Substitutions in an antibody Fv designed against CcmA

CcmA is a bacterial protein involved in determining cell shape. The site considered here was a surface of beta strands and adjoining loops, mixing charged and polar side chains with small hydrophobic ones and several glycines.

Target sequence: MFKKQEADNFKEAETIIGPSVKVEGDFVGQGNIIVDGVIKGSVTTNGNLRVGEQAKITAAVTAANALISGEIHGNVTIKGDLELTENAKIFGDVETKSICVARGAILNGKCAMTNDEIKNNKKQPLEKTEPEIRL

Starting Fv: VH: EVQLVESGGGLVQPGGSLKLSCAASGFDLSKFWMNWVRQAPGKGLEWVARILRKVSSYDTYYADSVKDRFTISRDDSKNTAYLQMNNLKTEDTAVYYCARLPIESGLAIDYWGQGTLVTVSS VL: QTVVTQEPSLTVSPGGTVTLTCGSSTGAVDPYNFPNWVQQKPGQAPRGLIGSADNRLSGTPARFSGSLLGGKAALTLSGVQPEDEAEYYCLLLSISSAVFGGGTKLTVL

Backbone model:
């Protein structure tokens, strides 16, 4: 029991921030990240990010794809698909390839949709592409 | 208008010490990880050291070739990073660059200084 | 001891297309290596071109693109200009380290 629980906590500490965890720092993922706790600083991965309903992130967030159910105070940069569930709250600017926003979600900031062509011309002002909004 | 300006290079004998400075302007240094990278004459680029930001307790990392001899530091109130180099060897002869690493859009080294020359010679 | 491997030199005609590659001794280069590409012209300081595999950095011309291809990082120049003659370094990053490749000298003839 202790060894299994320590292994699960080790895996959660590497890729999972549990609901009772409060941390400060710059977090660079070596894979997918699950956040259910509180983070201040930054969260960066080239993998997928899941933010639970209880999570509060006061940080810049960068991921390949993200499912957001919790609260983020900071800018969110997603290479691919961003999904906001009905309890999601984002206070900051969003850059993503596509976005799906559930009814009841809050997005208070600019939202820009990008693609490979726009990303390759990053010096140019980002222009809204036709968003993929699934309501 | 982002600029990084290195200073403090010069000629030093083996076993000597130097302290390099990297003065930042046009941005808030406290938001970034900072690196030192060197280039020996006619050779490629070699990473030397990194210092993280305050939220990461200013954690530091070093290349094996300089570990225990070099110390990276920063003073965010002066918008300046430093490299203390001790027990210098002839193989430490290089142009030393400071470089900025933003982390909010993935790990990327985006801006470099002009470099400062360190020559370690008898 | 990670070794980052690049072609020592490549030649391309003006207007042509060339791809530089970046391999790792520890296995396939993947997104968690956060590959960067850095340009250096003779007598000049290095300049960041591409970060995190495919993100064009400030001031990088549109003819430069980064990708992951066949277990390597790749830098593709399409419509090469004479001013692109330079040394190009690949850089693999983690929180605790950075490893440069040996550089590729690109000659535009």
């Amino acid at each position: 029991m202790f060894k299994k629980q320590e292994a699960d906590n080790f895996k959660e500490a590497e890729t999972i921030i549990g609901p009772s965890v409060k941390v400060e720092g710059d977090f660079v993922g070596q894979g997918n990240i699950i956040v259910d706790g509180v983070i201040k600083g930054s969260v960066t991965t080239n993998g997928n990010l899941r933010v639970g309903e209880q999570a509060k992130i006061t940080a810049a967030v960068t991921a390949a794809n993200a499912l957001i159910s919790g609260e983020i105070h900071g800018n969110v940069t997603i290479k691919g698909d961003l999904e906001l569930t009905e309890n999601a709250k984002i206070f900051g600017d969003v850059e993503t390839k596509s976005i799906c926003v559930a009814r009841g979600a809050i997005l208070n900031g600019k939202c820009a949709m990008t693609n490979d062509e726009i990303k390759n011309n990053k010096k140019q002002p980002l222009e809204k592409t036709e968003p993929e909004i699934r309501l | 208008e982002v600029q990084l300006v290195e200073s403090g290079g010069g000629l030093v004998q083996p076993g000597g010490s130097l302290k390099l400075s990297c003065a930042a302007s046009g941005f808030d240094l406290s938001k970034f990880w900072m690196n030192w990278v060197r280039q020996a004459p006619g050779k490629g680029l070699e990473w030397v050291a990194r210092i993280l930001r305050k939220v990461s307790s200013y954690d530091t990392y070093y290349a094996d070739s300089v570990k225990d001899r070099f110390t990276i530091s920063r003073d965010d109130s002066k918008n300046t990073a430093y490299l203390q180099m001790n027990n210098l060897k002839t193989e430490d002869t290089a142009v030393y660059y400071c470089a900025r690493l933003p982390i909010e859009s993935g790990l990327a080294i985006d801006y470099w200084g002009q470099g400062t020359l360190v020559t370690v010679s008898s | 001891q990670t070794v980052v491997t690049q072609e020592p030199s490549l030649t391309v005609s003006p207007g042509g297309t060339v791809t530089l590659t970046c391999g790792s001794s520890t296995g396939a280069v993947d997104p968690y290596n956060f590959p960067n590409w850095v340009q250096q012209k003779p007598g000049q300081a290095p300049r960041g071109l591409i970060g995190s595999a495919d993100n064009r950095l400030s001031g990088t011309p549109a003819r430069f693109s980064g990708s992951l291809l066949g277990g390597k990082a790749a830098l593709t120049l399409s419509g090469v200009q004479p001013e692109d003659e330079a040394e190009y370094y690949c850089l693999l990053l983690s929180i605790s380290s950075a490893v440069f490749g040996g550089g590729t000298k690109l000659t535009v003839l």

All structures and binding effects were computed, and none was measured. Binder residues are labelled VH or VL, and numbering runs sequentially along each chain shown.

The first variant carried VL p.Tyr32Gly in CDR-L1, where the tyrosine lay against target loop residues Gln30, Gly31, Asn46 and Gly47. It would seem that this substitution left predicted affinity lower. The complex could not be modelled reliably, but the starting design probably drew support from the ring spanning these loops. Tyrosine was kept.

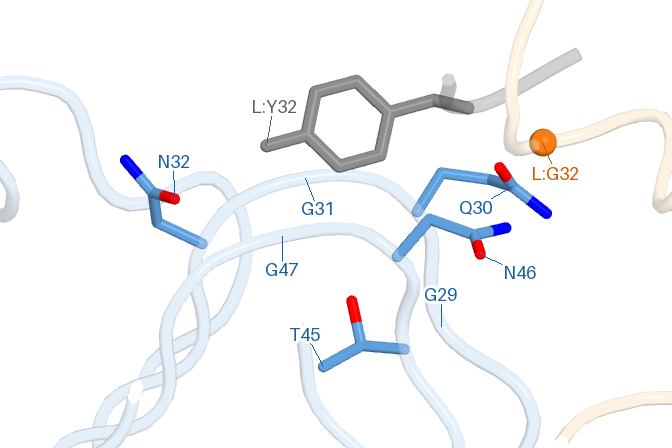
VL p.Tyr32Gly near target Gln30, Gly31, Asn46 and Gly47, with the old side chain in gray, the new residue in orange and target residues in blue. Throughout, dashed lines are the polar contacts of just the one model drawn; the description keeps to bonds found in a majority of the models.

VL p.Asp54Lys reversed the charge of a CDR-L2 aspartate that formed a salt bridge with target Lys79. With it introduced, computed affinity fell sharply. No dependable structure emerged, although exchanging an attraction for repulsion between lysines is a likely cause. The aspartate stayed.

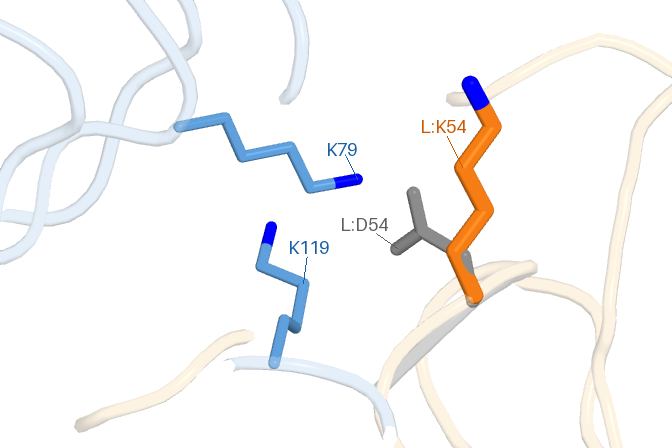
VL p.Asp54Lys, overlaid on the parent's pose, with target Lys79 and Lys119.

In CDR-H2, VH p.Val55Ser replaced a valine resting on target Glu24, Gly25 and Gly41. Predicted binding deteriorated greatly, and the placement of the Fv became uncertain. Glycines leave the backbone of a sheet exposed, and a branched, nonpolar valine may cover such a patch better than a small, polar serine. The substitution was dropped.

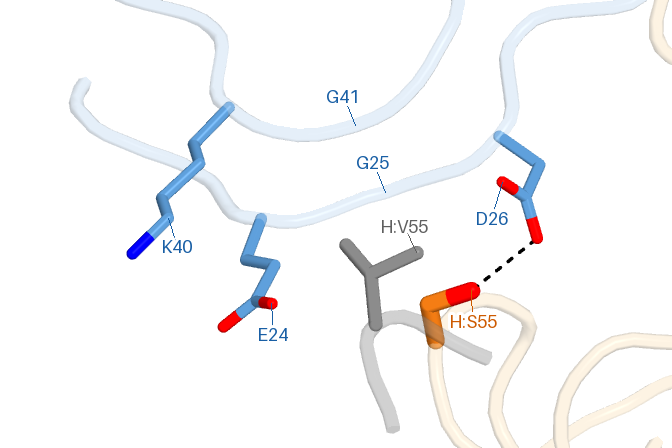
VH p.Val55Ser with target Glu24, Gly25, Asp26, Lys40 and Gly41.

VL p.Arg56Tyr changed a CDR-L2 arginine that only grazed target Asn120. Modelled affinity appeared to end up lower, so arginine was retained. There was no trustworthy structure to inspect, and so marginal an original contact does not explain the loss.

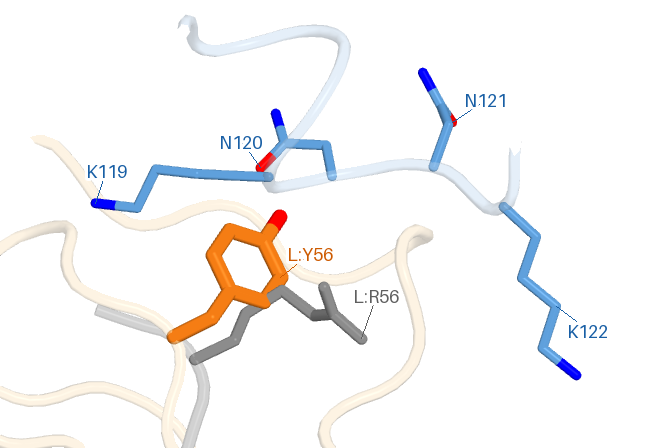
VL p.Arg56Tyr beside target Lys119, Asn120, Asn121 and Lys122.

VL p.Tyr32Lys returned to the tyrosine covering target Gln30, Gly31, Asn46 and Gly47. With lysine there, predicted affinity fell steeply, and the new contacts could not be established. A flexible, charged chain is presumably a poor substitute for a flat ring against these uncharged loops, and shielding its charge from water could add a cost that glycine avoided. The parent sequence was unchanged.

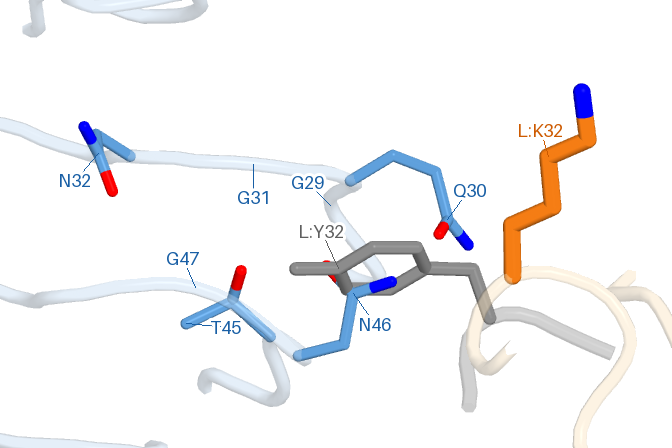
VL p.Tyr32Lys with the target loops around Gln30 and Asn46.

In CDR-L3, VL p.Ile95Arg replaced an isoleucine that scarcely reached target Asp26. Predicted binding improved after this substitution. The arginine hydrogen-bonded to the backbone of target Asp26 and lay against target Val28, suggesting that its length let a polar tip reach the strand while its stem supplied packing. Despite the opposite charges, no salt bridge was seen. This variant became the parent sequence.

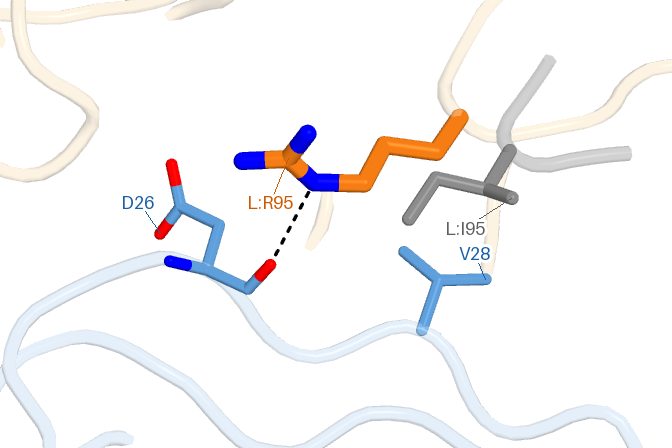
VL p.Ile95Arg with target Asp26 and Val28.

VL p.Phe34Pro altered a CDR-L1 phenylalanine nestled against target Val28, Thr44 and Asn46. It would seem that proline left computed affinity lower than the new parent's, with no well-defined binding position. Proline is nonpolar, but it probably could not fill the ring's space and may also have strained the backbone. It was not carried forward.

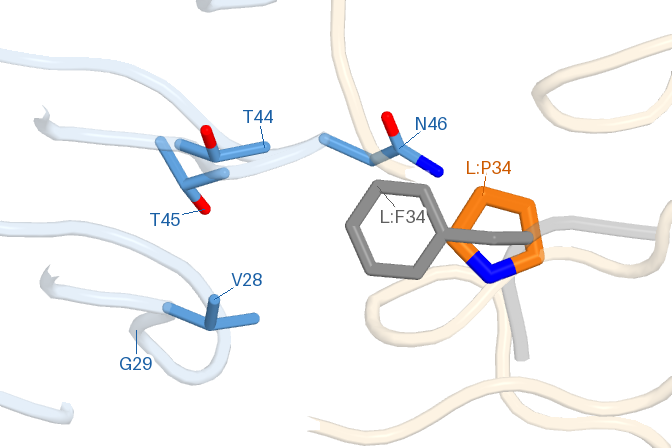
VL p.Phe34Pro with target Val28, Thr44, Thr45 and Asn46.

VL p.Phe34Gln put a polar amide in place of the same ring, beside target Val28, Thr44 and Asn46. With glutamine introduced, expected affinity fell a long way, and the geometry was again unresolved. Together, these variants suggest that the spot rewards both bulk and hydrophobicity. Phenylalanine remained.

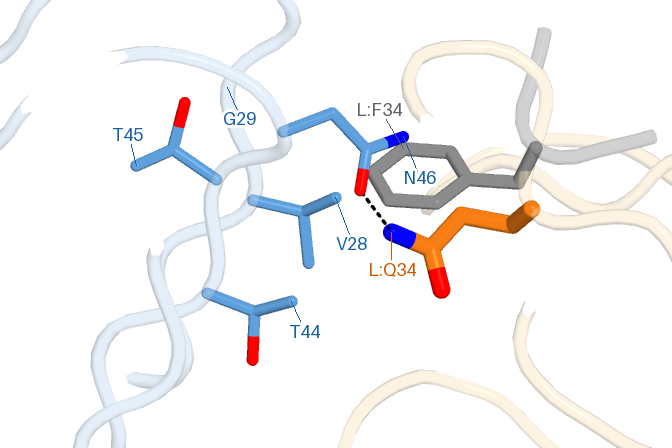
VL p.Phe34Gln with target Val28, Thr44, Thr45 and Asn46.

VH p.Tyr111Lys changed a CDR-H3 residue that had no persistent contact with the target. Modelled binding remained comparable. The lysine found no lasting partner either, which probably explains why such different chemistry mattered so little. The parent sequence kept its tyrosine.

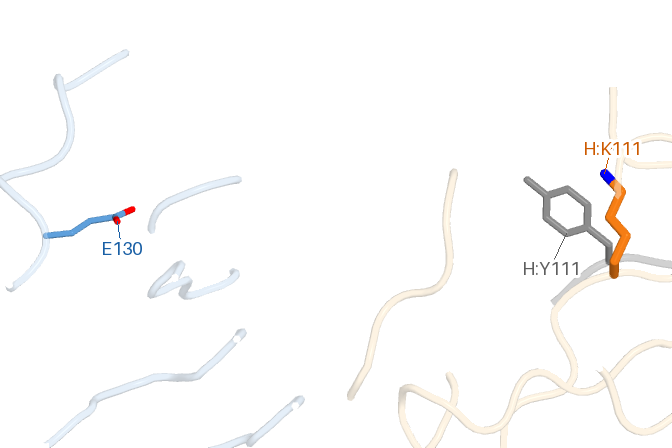
VH p.Tyr111Lys with target Glu130.

Also in CDR-H3, VH p.Ser105Gly removed the side chain of a serine that lightly brushed target Thr62. This appeared to leave predicted affinity higher. The Fv shifted, and the glycine backbone hydrogen-bonded to target Thr62, while backbone hydrogen bonds from VH Ile103 to target Thr44 and from VH Glu104 to target Thr62 disappeared. Glycine's small size and conformational freedom may have let the loop settle more comfortably, outweighing those losses. The substitution joined VL p.Ile95Arg in the parent sequence.

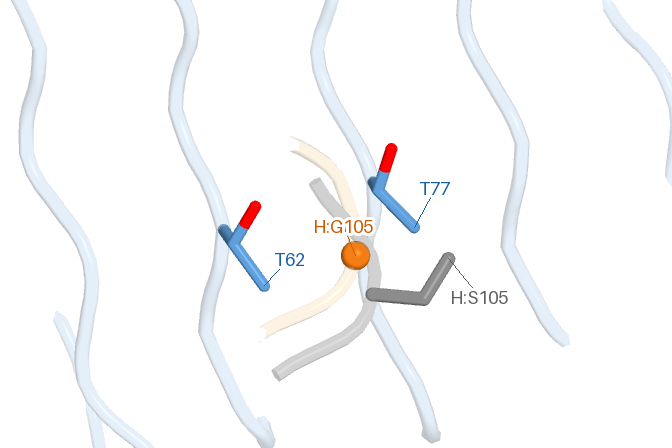
VH p.Ser105Gly with target Thr62 and Thr77.

VL p.Tyr32Gly was then tried on this updated parent, where the tyrosine still covered target Gln30, Gly31, Asn46 and Gly47. This time, computed affinity held steady. The Fv moved, and the glycine backbone formed a hydrogen bond with target Gln30. Meanwhile, VL Phe34 lost contact with target Thr45, and VL Ser52 lost its hydrogen bonds to target Asn46 and Lys79. The substitutions adopted since the earlier attempt may have made the binder less dependent on the ring, though neither can be singled out. Tyrosine stayed in the parent sequence.

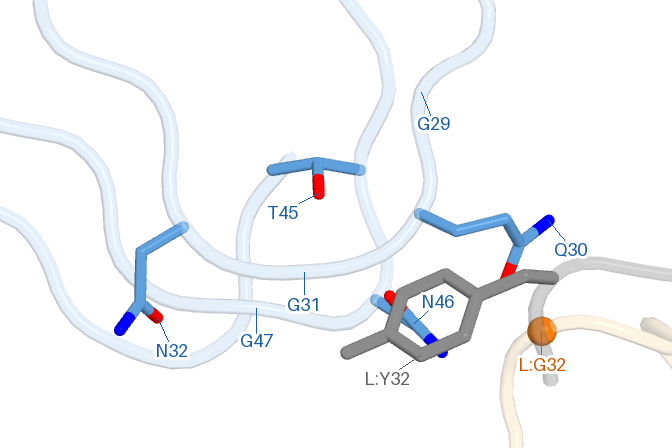
VL p.Tyr32Gly in the updated parent, with target Gln30, Gly31, Asn46 and Gly47.

VL p.Asp54Tyr exchanged the aspartate paired with target Lys79 for a neutral aromatic residue. Predicted binding deteriorated. The tyrosine made no stable contact, and as the Fv shifted, VH Leu107 left target Val28 and VL Ser52 lost its hydrogen bonds to target Asn46 and Lys79. Taken with the lysine variant, this suggests that the salt bridge helped hold the wider interface in position. Aspartate was kept.

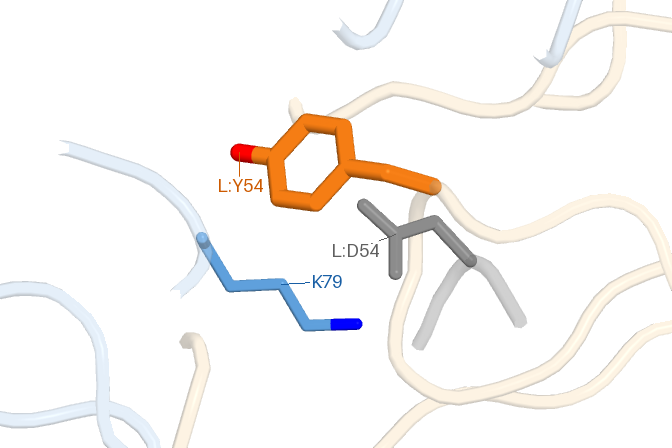
VL p.Asp54Tyr with target Lys79.

VH p.Arg53Tyr replaced a CDR-H2 arginine that pressed against target Asp26, formed a salt bridge with it and hydrogen-bonded to the backbone of target Gly41. It would seem that the change left modelled affinity far lower. No convincing arrangement of the complex was found, but tyrosine lacks a positive charge and probably could not serve the acid and the backbone together. Arginine was retained.

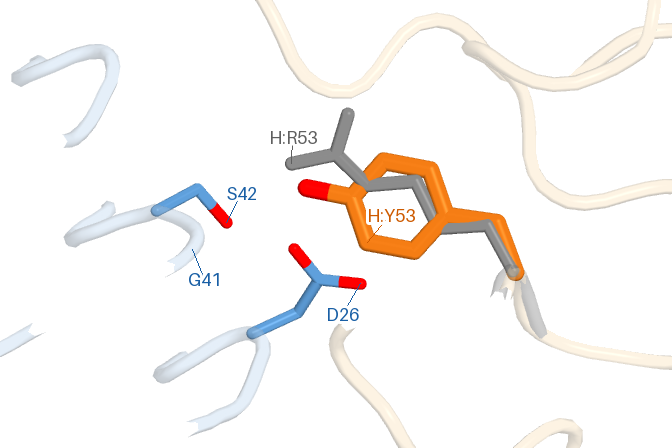
VH p.Arg53Tyr, overlaid on the parent's pose, with target Asp26, Gly41 and Ser42.

VL p.Ala53Val enlarged a CDR-L2 alanine that had no consistent contact with the target. With valine introduced, predicted affinity rose. The Fv shifted, and the valine just reached target Asn46, a contact too faint to explain the gain alone. It may have helped seat its neighbours, VL Ser52 and Asp54. This variant became the parent sequence.

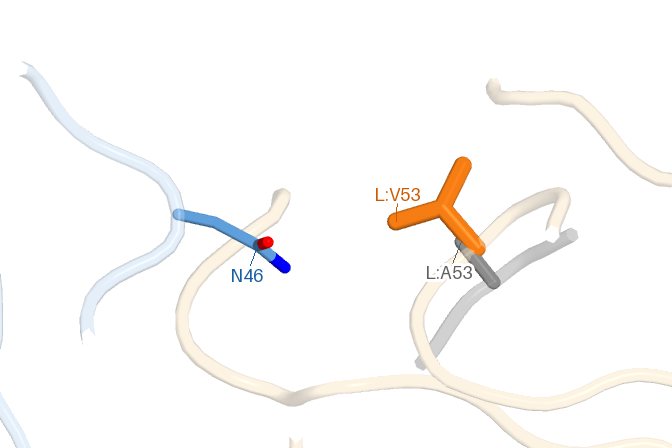
VL p.Ala53Val with target Asn46.

The highest-ranked design in the series combined VH p.Ser105Gly with VL p.Ala53Val/p.Ile95Arg. It was predicted to bind far better than the starting Fv, and its interface was modelled with confidence.

Final Fv: VH: EVQLVESGGGLVQPGGSLKLSCAASGFDLSKFWMNWVRQAPGKGLEWVARILRKVSSYDTYYADSVKDRFTISRDDSKNTAYLQMNNLKTEDTAVYYCARLPIEGGLAIDYWGQGTLVTVSS VL: QTVVTQEPSLTVSPGGTVTLTCGSSTGAVDPYNFPNWVQQKPGQAPRGLIGSVDNRLSGTPARFSGSLLGGKAALTLSGVQPEDEAEYYCLLLSRSSAVFGGGTKLTVL

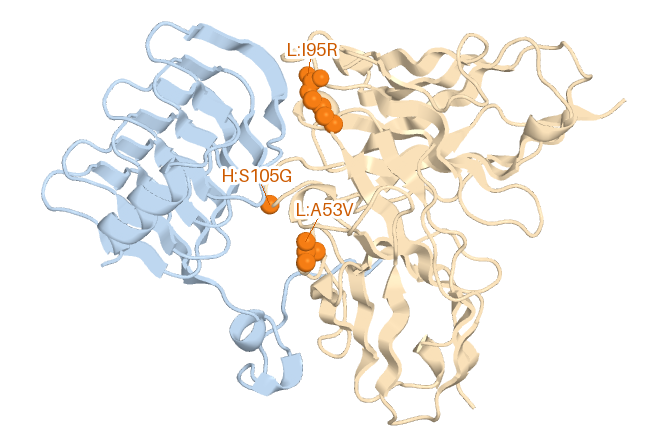
The whole final complex, with the target in pale blue, the binder in pale orange and side chains that differ from the start as orange spheres.

Overall, the predictions favored a binder that surrounded target Asp26 with polar partners: a salt bridge from VH Arg53, hydrogen bonds from VH Trp33 and Ser56, and a long VL Arg95 reaching its backbone. Nearby, they favored nonpolar cover, with VH Trp33 and Leu107 and the aromatic VL Phe34 around target Val28, and VH Val55 over target Gly25 and Gly41. Toward the loops, they favored an acidic VL Asp54 facing target Lys79, with VL Pro31 and Ser52 hydrogen-bonding to target Asn46. VH Trp33, Ser56 and Leu107 and VL Pro31 and Ser52 were never varied, so their roles rest on modelled contacts alone.

Around that core, the predictions preferred glycine at VH 105 and valine at VL 53, while the need for a ring at VL 32 depended on the rest of the sequence. They argued against giving up either salt bridge, putting polar residues at VH 55 or VL 34, and introducing proline at VL 34, lysine at VL 32 or tyrosine at VL 56.